The target was a thermonuclease family protein from Shewanella.

Target sequence: MITGAHAVDSGIITVKKVVSVYDGDTFRAILPNETKDQKIRVRGVDTPEIKGQCSYEKDAALRARDFTKSLLMNAKVIQLSDVGEEKYHRVLAKVTIDGVDLANTLISEGLGRQWKGRRESWCVPVTH

Starting nanobody, numbered sequentially along the chain: EVQLVESGGGVVQPGRSLRLSCAASGFTIRNYYMHWVRQAPGKGLEWIGNIFSGGNTNYNPSLKSLVTISRDDSTNTLYLQMNSLRAEDTAIYYCARIPAADVYGGRFGAGSWGKGTLVTVSS

Structure prediction before any mutation:
């Protein structure tokens, strides 16, 4: 039997069920033809880490997580594209929620930053 | 240039309904959380609610039963339906594009705002 649970081509995968949300750019979901959930990393964005370096980062991480959770739980359709595999058994994918890119949403809402190949510090916030 | 223009305000009797409009230009509203906020005379800003791409809405719990936010993507227009209006609903009503991080931080001035439309609920 071919286990096509890990689509790594250019196809679009519609998420079957969101299981949990770890932080703003990482969640677990059940994909079609699978019973076990997969850890999904949102391509193109970096959000603050739950176990961050300072109180600002930790607080911002919880806000980004809750924001992503709200979007995913209220979504009609969640789609993955540009699917690849990262270290530690994560599925790296572009995530589209009801036709809108999640990475771009997190960035435009001030909850994430465009991923540029390295993690930038969250402990020197820009205030306005 | 991002612009937001509210309309539909005026004087209404208590118990009546009113629908406000917000015409947006310079950006596509379905790609952003769009907010309604009001300011009663002598009071601070009160968040009413928001709407995003798939039509999902979030409301201030104290106002949830009284308001409905909707959007028409073809006209790039945001709406606020208000029902069972009371005297305490008298306020200037604003539509705004405010990044979520700024909402959480209480920095409402960081967003893009319309000039507001006045609603007066009076007998």
């Amino acid at each position: 039997m071919i286990t096509g649970a890990h689509a790594v081509d250019s196809g679009i995968i519609t998420v079957k069920k969101v299981v949990s949300v770890y932080d703003g750019d990482t969640f677990r979901a059940i994909l079609p033809n699978e019973t076990k959930d997969q850890k999904i990393r949102v391509r193109g964005v970096d959000t603050p880490e739950i176990k961050g370096q300072c109180s600002y980062e930790k607080d911002a991480a919880l806000r980004a997580r809750d924001f992503t959770k709200s979007l995913l739980m209220n979504a009609k359709v969640i789609q993955l594209s540009d699917v690849g595999e990262e270290k530690y058994h994560r599925v790296l994918a572009k995530v589209t929620i009801d036709g809108v890119d999640l990475a771009n949403t997190l960035i435009s809402e001030g909850l994430g930053r465009q991923w540029k190949g390295r993690r930038e510090s969250w402990c020197v916030p820009v205030t306005h | 240039e991002v612009q937001l223009v509210e309309s539909g305000g005026g004087v209404v009797q208590p118990g009546r309904s009113l629908r406000l409009s917000c015409a947006a230009s310079g950006f596509t509203i379905r790609n952003y959380y769009m907010h309604w906020v009001r300011q009663a005379p002598g009071k601070g800003l009160e968040w009413i609610g928001n709407i995003f791409s798939g039509g999902n809405t979030n409301y201030n719990p104290s106002l949830k039963s009284l308001v409905t936010i909707s959007r028409d993507d073809s006209t790039n227009t945001l709406y606020l339906q208000m029902n069972s209006l009371r005297a305490e609903d008298t306020a200037i009503y604003y539509c705004a594009r405010i990044p979520a991080a700024d909402v959480y931080g209480g920095r409402f001035g960081a967003g893009s705002w319309g000039k507001g439309t006045l609603v007066t609920v009076s007998s």

All structures and outcomes described here were predicted by computation, and none has been tested experimentally.

The first design carried S53->A in CDR2 and was predicted to be affinity-enhancing. Binder S53 had formed a hydrogen bond to the backbone of target D98, whereas alanine rested against target V100. A small nonpolar side chain may have suited the neighbouring valine better than a hydroxyl, which is costly to remove from water. This design became the template, the best design so far and the basis for the next substitution.

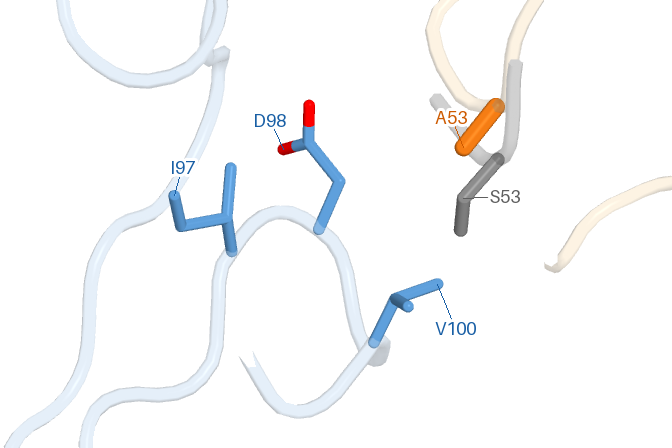
S53->A beside target I97, D98 and V100, with the old side chain in gray, the new one in orange and target residues in blue. Each close-up shows one of several predicted models, with close polar atoms joined by dashes; the text counts only contacts that most of the models share.

Predicted affinity for P99->H, in CDR3, was severely compromised. The proline had lain against target E109, and with histidine the binder could no longer be placed reliably on the target. The compact, rigid proline ring probably helped to shape the loop along E109 in a way that histidine could not.

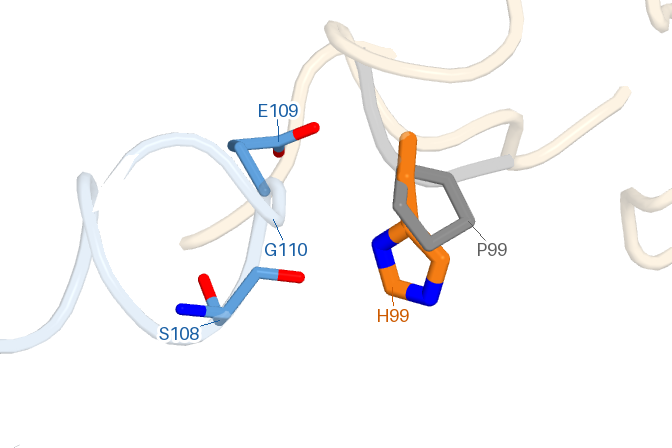
P99->H with target S108, E109 and G110.

Computed binding affinity following N56->F, in CDR2, turned out higher. The asparagine had only grazed target N74, while phenylalanine packed against it. The broad ring presumably turned a marginal contact into useful buried surface, even though its partner was polar. The substitution joined A53 in the template.

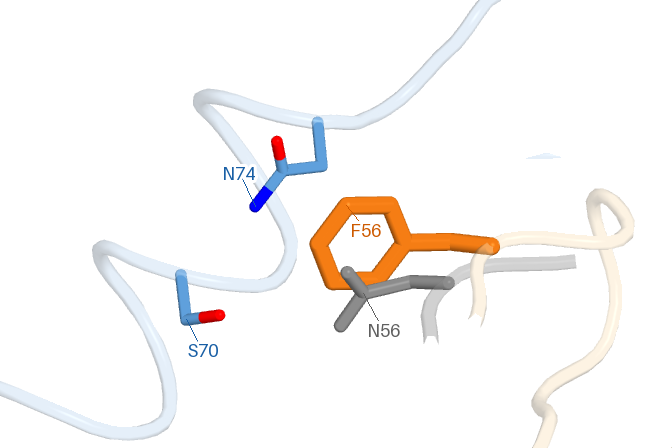
N56->F near target S70 and N74.

N31->H, in CDR1, appeared detrimental to modelled binding. Binder N31 had made only glancing contact with target V100 and T105. Histidine packed against target L71, I97 and V100, and the binder shifted. Binder R30 exchanged its hydrogen bond to the backbone of target D98 for a salt bridge with that residue, and binder Y32 settled against target T105 and E109. However, binder Y33 lost target L71, and binder F52 lost target V100. The new contacts apparently did not repay the disturbance to this aromatic packing.

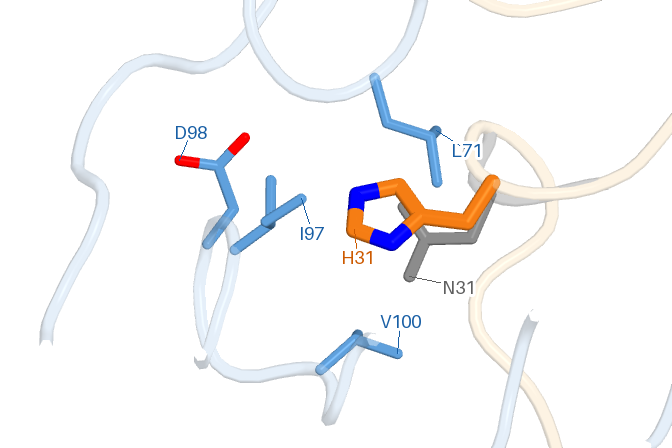
N31->H with target L71, I97, D98 and V100, the old binder superimposed on the new pose.

The Y33->R variant, also in CDR1, was expected to bind much more weakly than the template. Tyrosine had packed against F67 and L71 on a target helix, and the arginine design had no dependable binding pose. A flexible, charged side chain was probably a poor replacement for an aromatic ring on this hydrophobic patch.

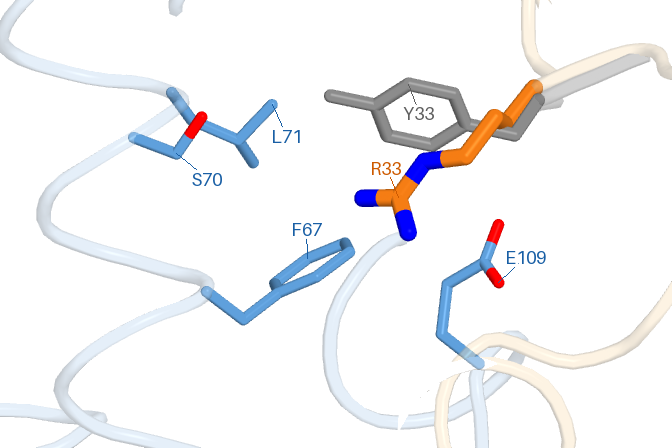
Y33->R superimposed on the earlier design's pose, with target F67, S70, L71 and E109.

Given A100->W in CDR3, the binder was predicted to bind the target less well. Alanine had contacted target F67 and E109 while its backbone hydrogen-bonded to E109. Tryptophan kept these interactions and also reached target L111, but binder Y104 lost its own contact with L111. The large indole may therefore have displaced a neighbour that already covered that surface well.

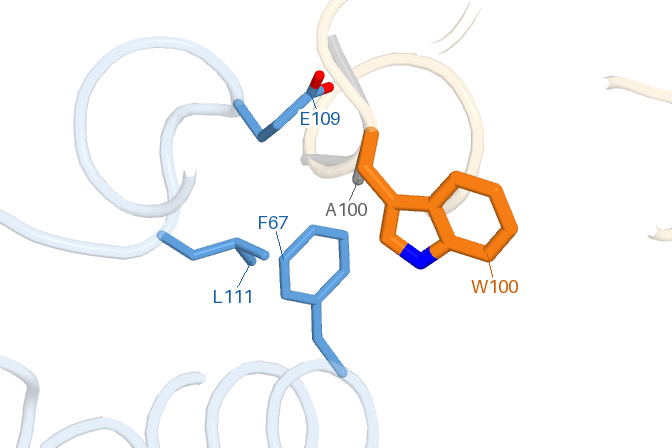
A100->W among target F67, E109 and L111.

F56->L was annotated as affinity-reducing in the prediction. Leucine still lay against target N74, as phenylalanine had, but binder F52 lost its contact with target V100. Together with the asparagine result, this suggested that position 56 benefited from a broad, flat ring, perhaps partly through its effect on the seating of the rest of CDR2.

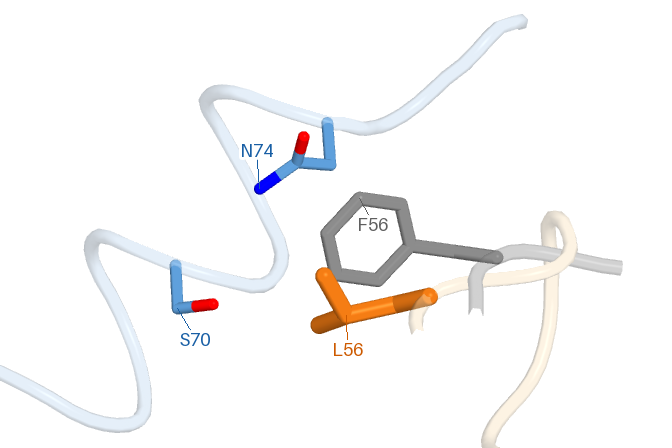
F56->L beside target S70 and N74.

Modelled affinity for G54->P, in CDR2, was heavily compromised. The glycine backbone had formed a hydrogen bond with target K76. Proline lost this bond and pressed against target D98 instead, and binder A53 came away from target V100. Glycine permits backbone angles and close approaches that other residues disfavor, and the loop may have relied on either.

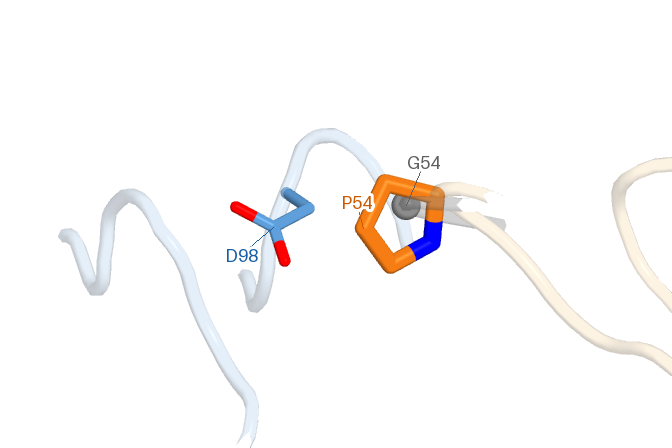
G54->P next to target D98.

Predicted affinity following G54->R turned out far lower. Where glycine had made the backbone hydrogen bond to target K76, arginine left the complex without a well-defined arrangement. Its length, or its positive charge near the lysine, could have contributed, as could the loss of glycine itself.

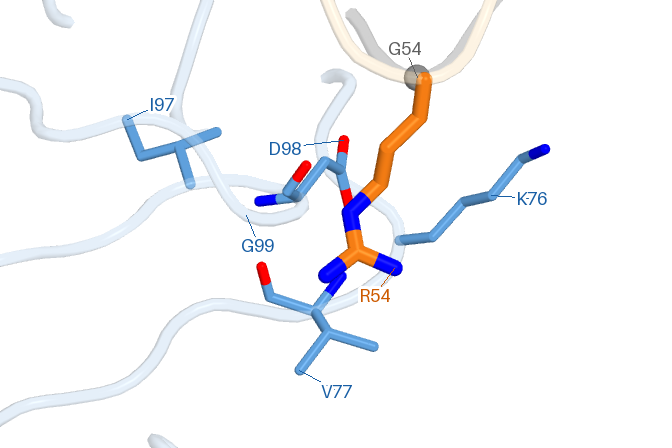
G54->R superimposed on the earlier design's pose, with target K76, V77, I97, D98 and G99.

G54->I appeared highly detrimental to computed binding. The binder again could not be positioned with confidence, so the fate of the bond to target K76 was unclear. Because cyclic, charged and aliphatic replacements all fared badly, the simplest inference was that this position needed the small size or backbone freedom of glycine.

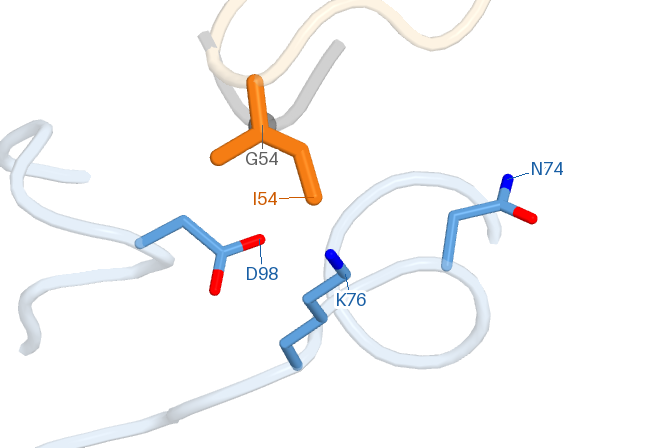
G54->I with target N74, K76 and D98.

The A100->V variant was expected to show far weaker binding than the template. Alanine had fitted against target F67 and E109, with backbone hydrogen bonding to the latter, whereas valine gave no reliable pose. Size alone could not account for this, since the larger tryptophan had done less harm. Valine branches immediately beside the backbone and may have hindered the close approach of the main chain to E109.

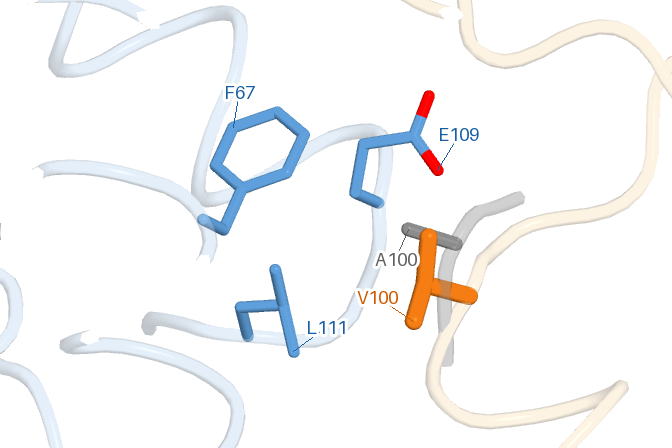
A100->V with target F67, E109 and L111.

With A101->H in CDR3, the binder was predicted to bind the target much worse. Binder A101 had made a main-chain hydrogen bond to the backbone of target E109 and sat against target G110. No trustworthy pose emerged with histidine, possibly because the chains ran too close together here to admit an imidazole ring.

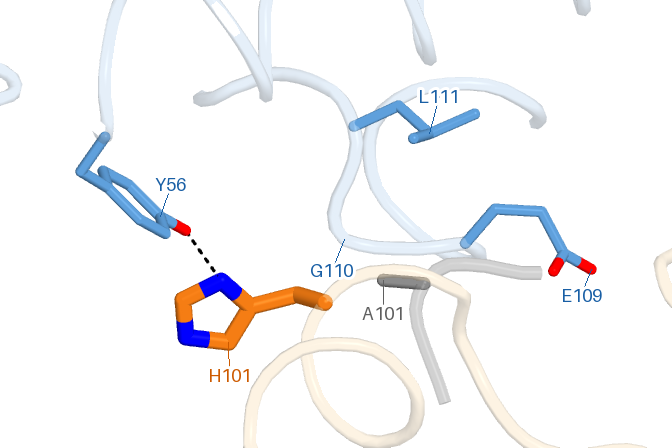
A101->H near target Y56, E109, G110 and L111.

A53->S, which restored the starting residue, was classed as affinity-reducing by the prediction. In this template, serine contacted target V100 just as alanine had, but binder F52 lost its packing against that valine. Alanine was thus preferred with either asparagine or phenylalanine at binder position 56, consistent with a hydroxyl being unhelpful at this site.

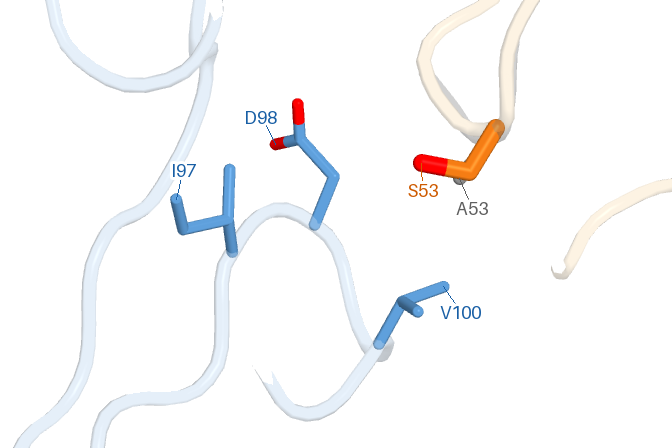
A53->S beside target I97, D98 and V100.

Computed affinity for I98->L, in the binder's CDR3, was compromised. Both isomers only brushed target E109, and the contacts did not explain the difference. An indirect effect on the shape of the loop was possible.

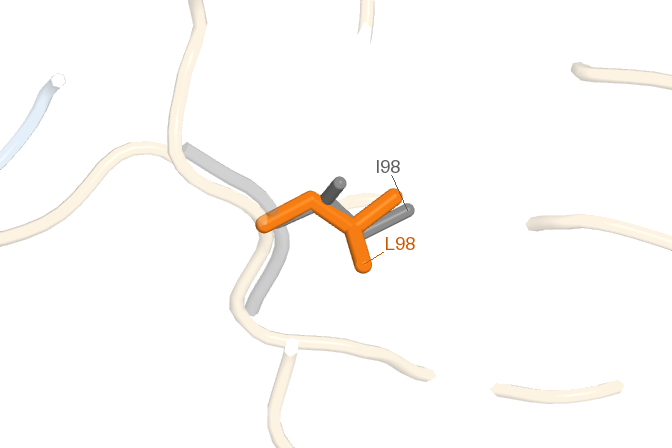
I98->L in the binder, with no target residue close enough to be drawn.

Modelled affinity following Y32->Q, in CDR1, came out lower. Tyrosine had lightly touched target S108 and E109, and glutamine kept only the faint contact with S108. With so little direct contact at stake, the ring may have mattered mainly in supporting the binder's own loops.

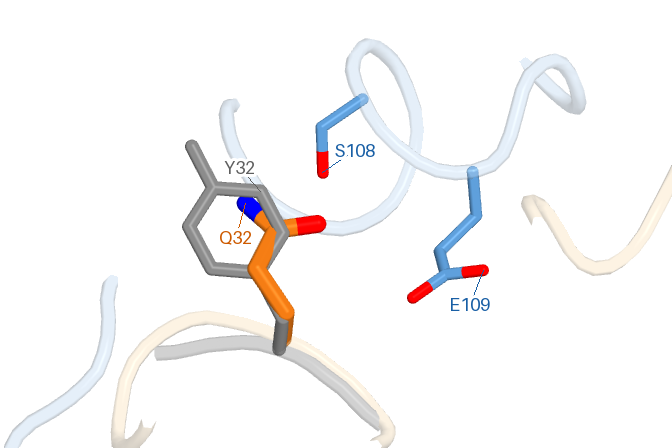
Y32->Q near target S108 and E109.

Y32->F appeared inconsequential for predicted binding. Phenylalanine made the same marginal contacts with target S108 and E109 as tyrosine. Set beside the glutamine result, this suggested that the ring was useful and its hydroxyl dispensable. The template retained Y32.

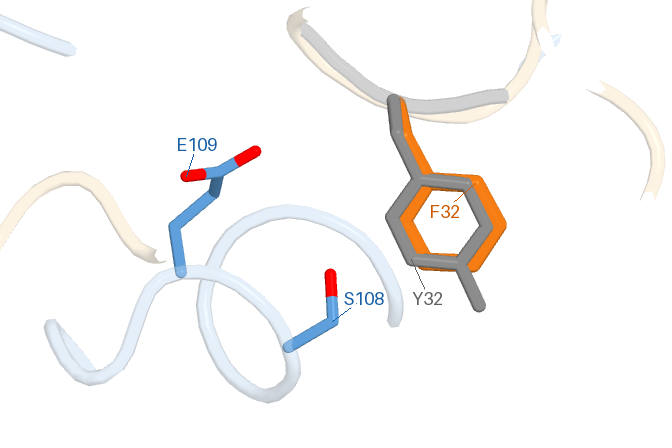
Y32->F with target S108 and E109.

The Y33->F variant was expected to show much stronger binding than the template. Phenylalanine packed against target F67 and L71, as tyrosine had, and the contacts changed elsewhere: binder F56 gained target S70 and L71, while binder A53 lost target V100. Removing the hydroxyl probably spared the burial of a polar group and let the binder sit more snugly on the helix. This reading also fitted the poor result with arginine. The substitution was kept.

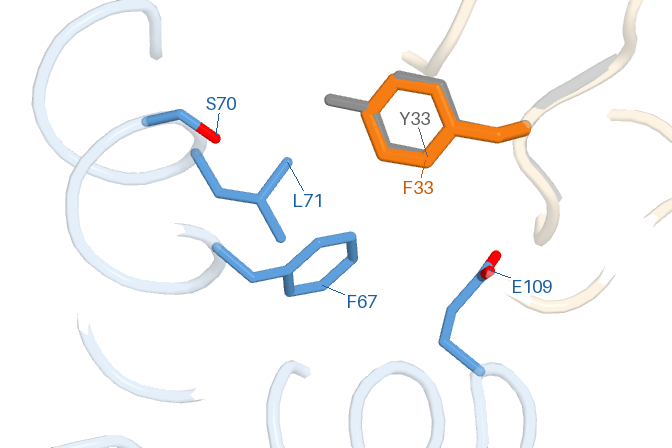
Y33->F among target F67, S70, L71 and E109.

The best design overall was S53->A/N56->F/Y33->F. It had a confidently modelled interface and was predicted to bind far better than the starting nanobody.

Final sequence: EVQLVESGGGVVQPGRSLRLSCAASGFTIRNYFMHWVRQAPGKGLEWIGNIFAGGFTNYNPSLKSLVTISRDDSTNTLYLQMNSLRAEDTAIYYCARIPAADVYGGRFGAGSWGKGTLVTVSS

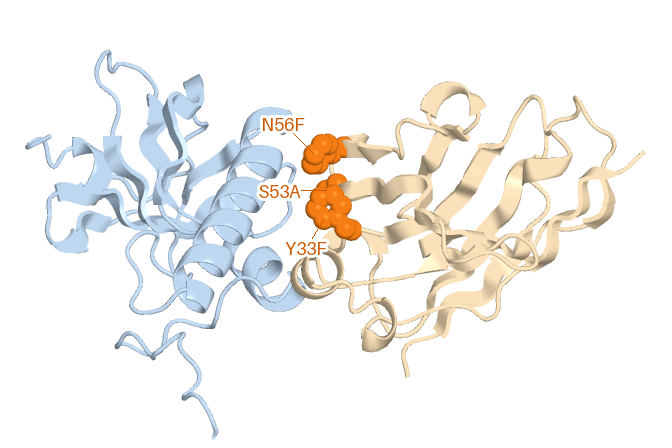
The whole final complex, with the target in pale blue, the binder in pale orange and the side chains changed by S53->A/N56->F/Y33->F as orange spheres.

Taken together, the predictions favored a binder that covered the surface around target L71 with nonpolar aromatic rings. Binder F33 lay on target F67 and L71, binder F52 on target L71, V100 and T105, and binder F56 on target S70, L71 and N74. Phenylalanine was preferred to tyrosine or arginine at position 33, and to asparagine or leucine at position 56. Binder Y104 added packing on target R63 and L111, and binder R30 hydrogen-bonded to the backbone of target D98, although these residues, like F52, were never varied.

Where the binder's backbone met the target, the predictions favored compact residues. In CDR2 these were G54, hydrogen-bonded to target K76, and alanine over serine at position 53. In CDR3 they were P99, A100 and A101, which ran along target E109, with the alanines bonding to it through their main chain. At the margin of the interface, the binder did best with an aromatic ring at position 32, asparagine over histidine at 31, and isoleucine over leucine at 98.

The changes most strongly disfavored were arginine at binder position 33, every tested replacement of G54, histidine at 99 or 101, and valine at 100. Larger side chains that gained contacts while costing neighbouring aromatic residues theirs, as at positions 31 and 100, were also predicted to weaken binding.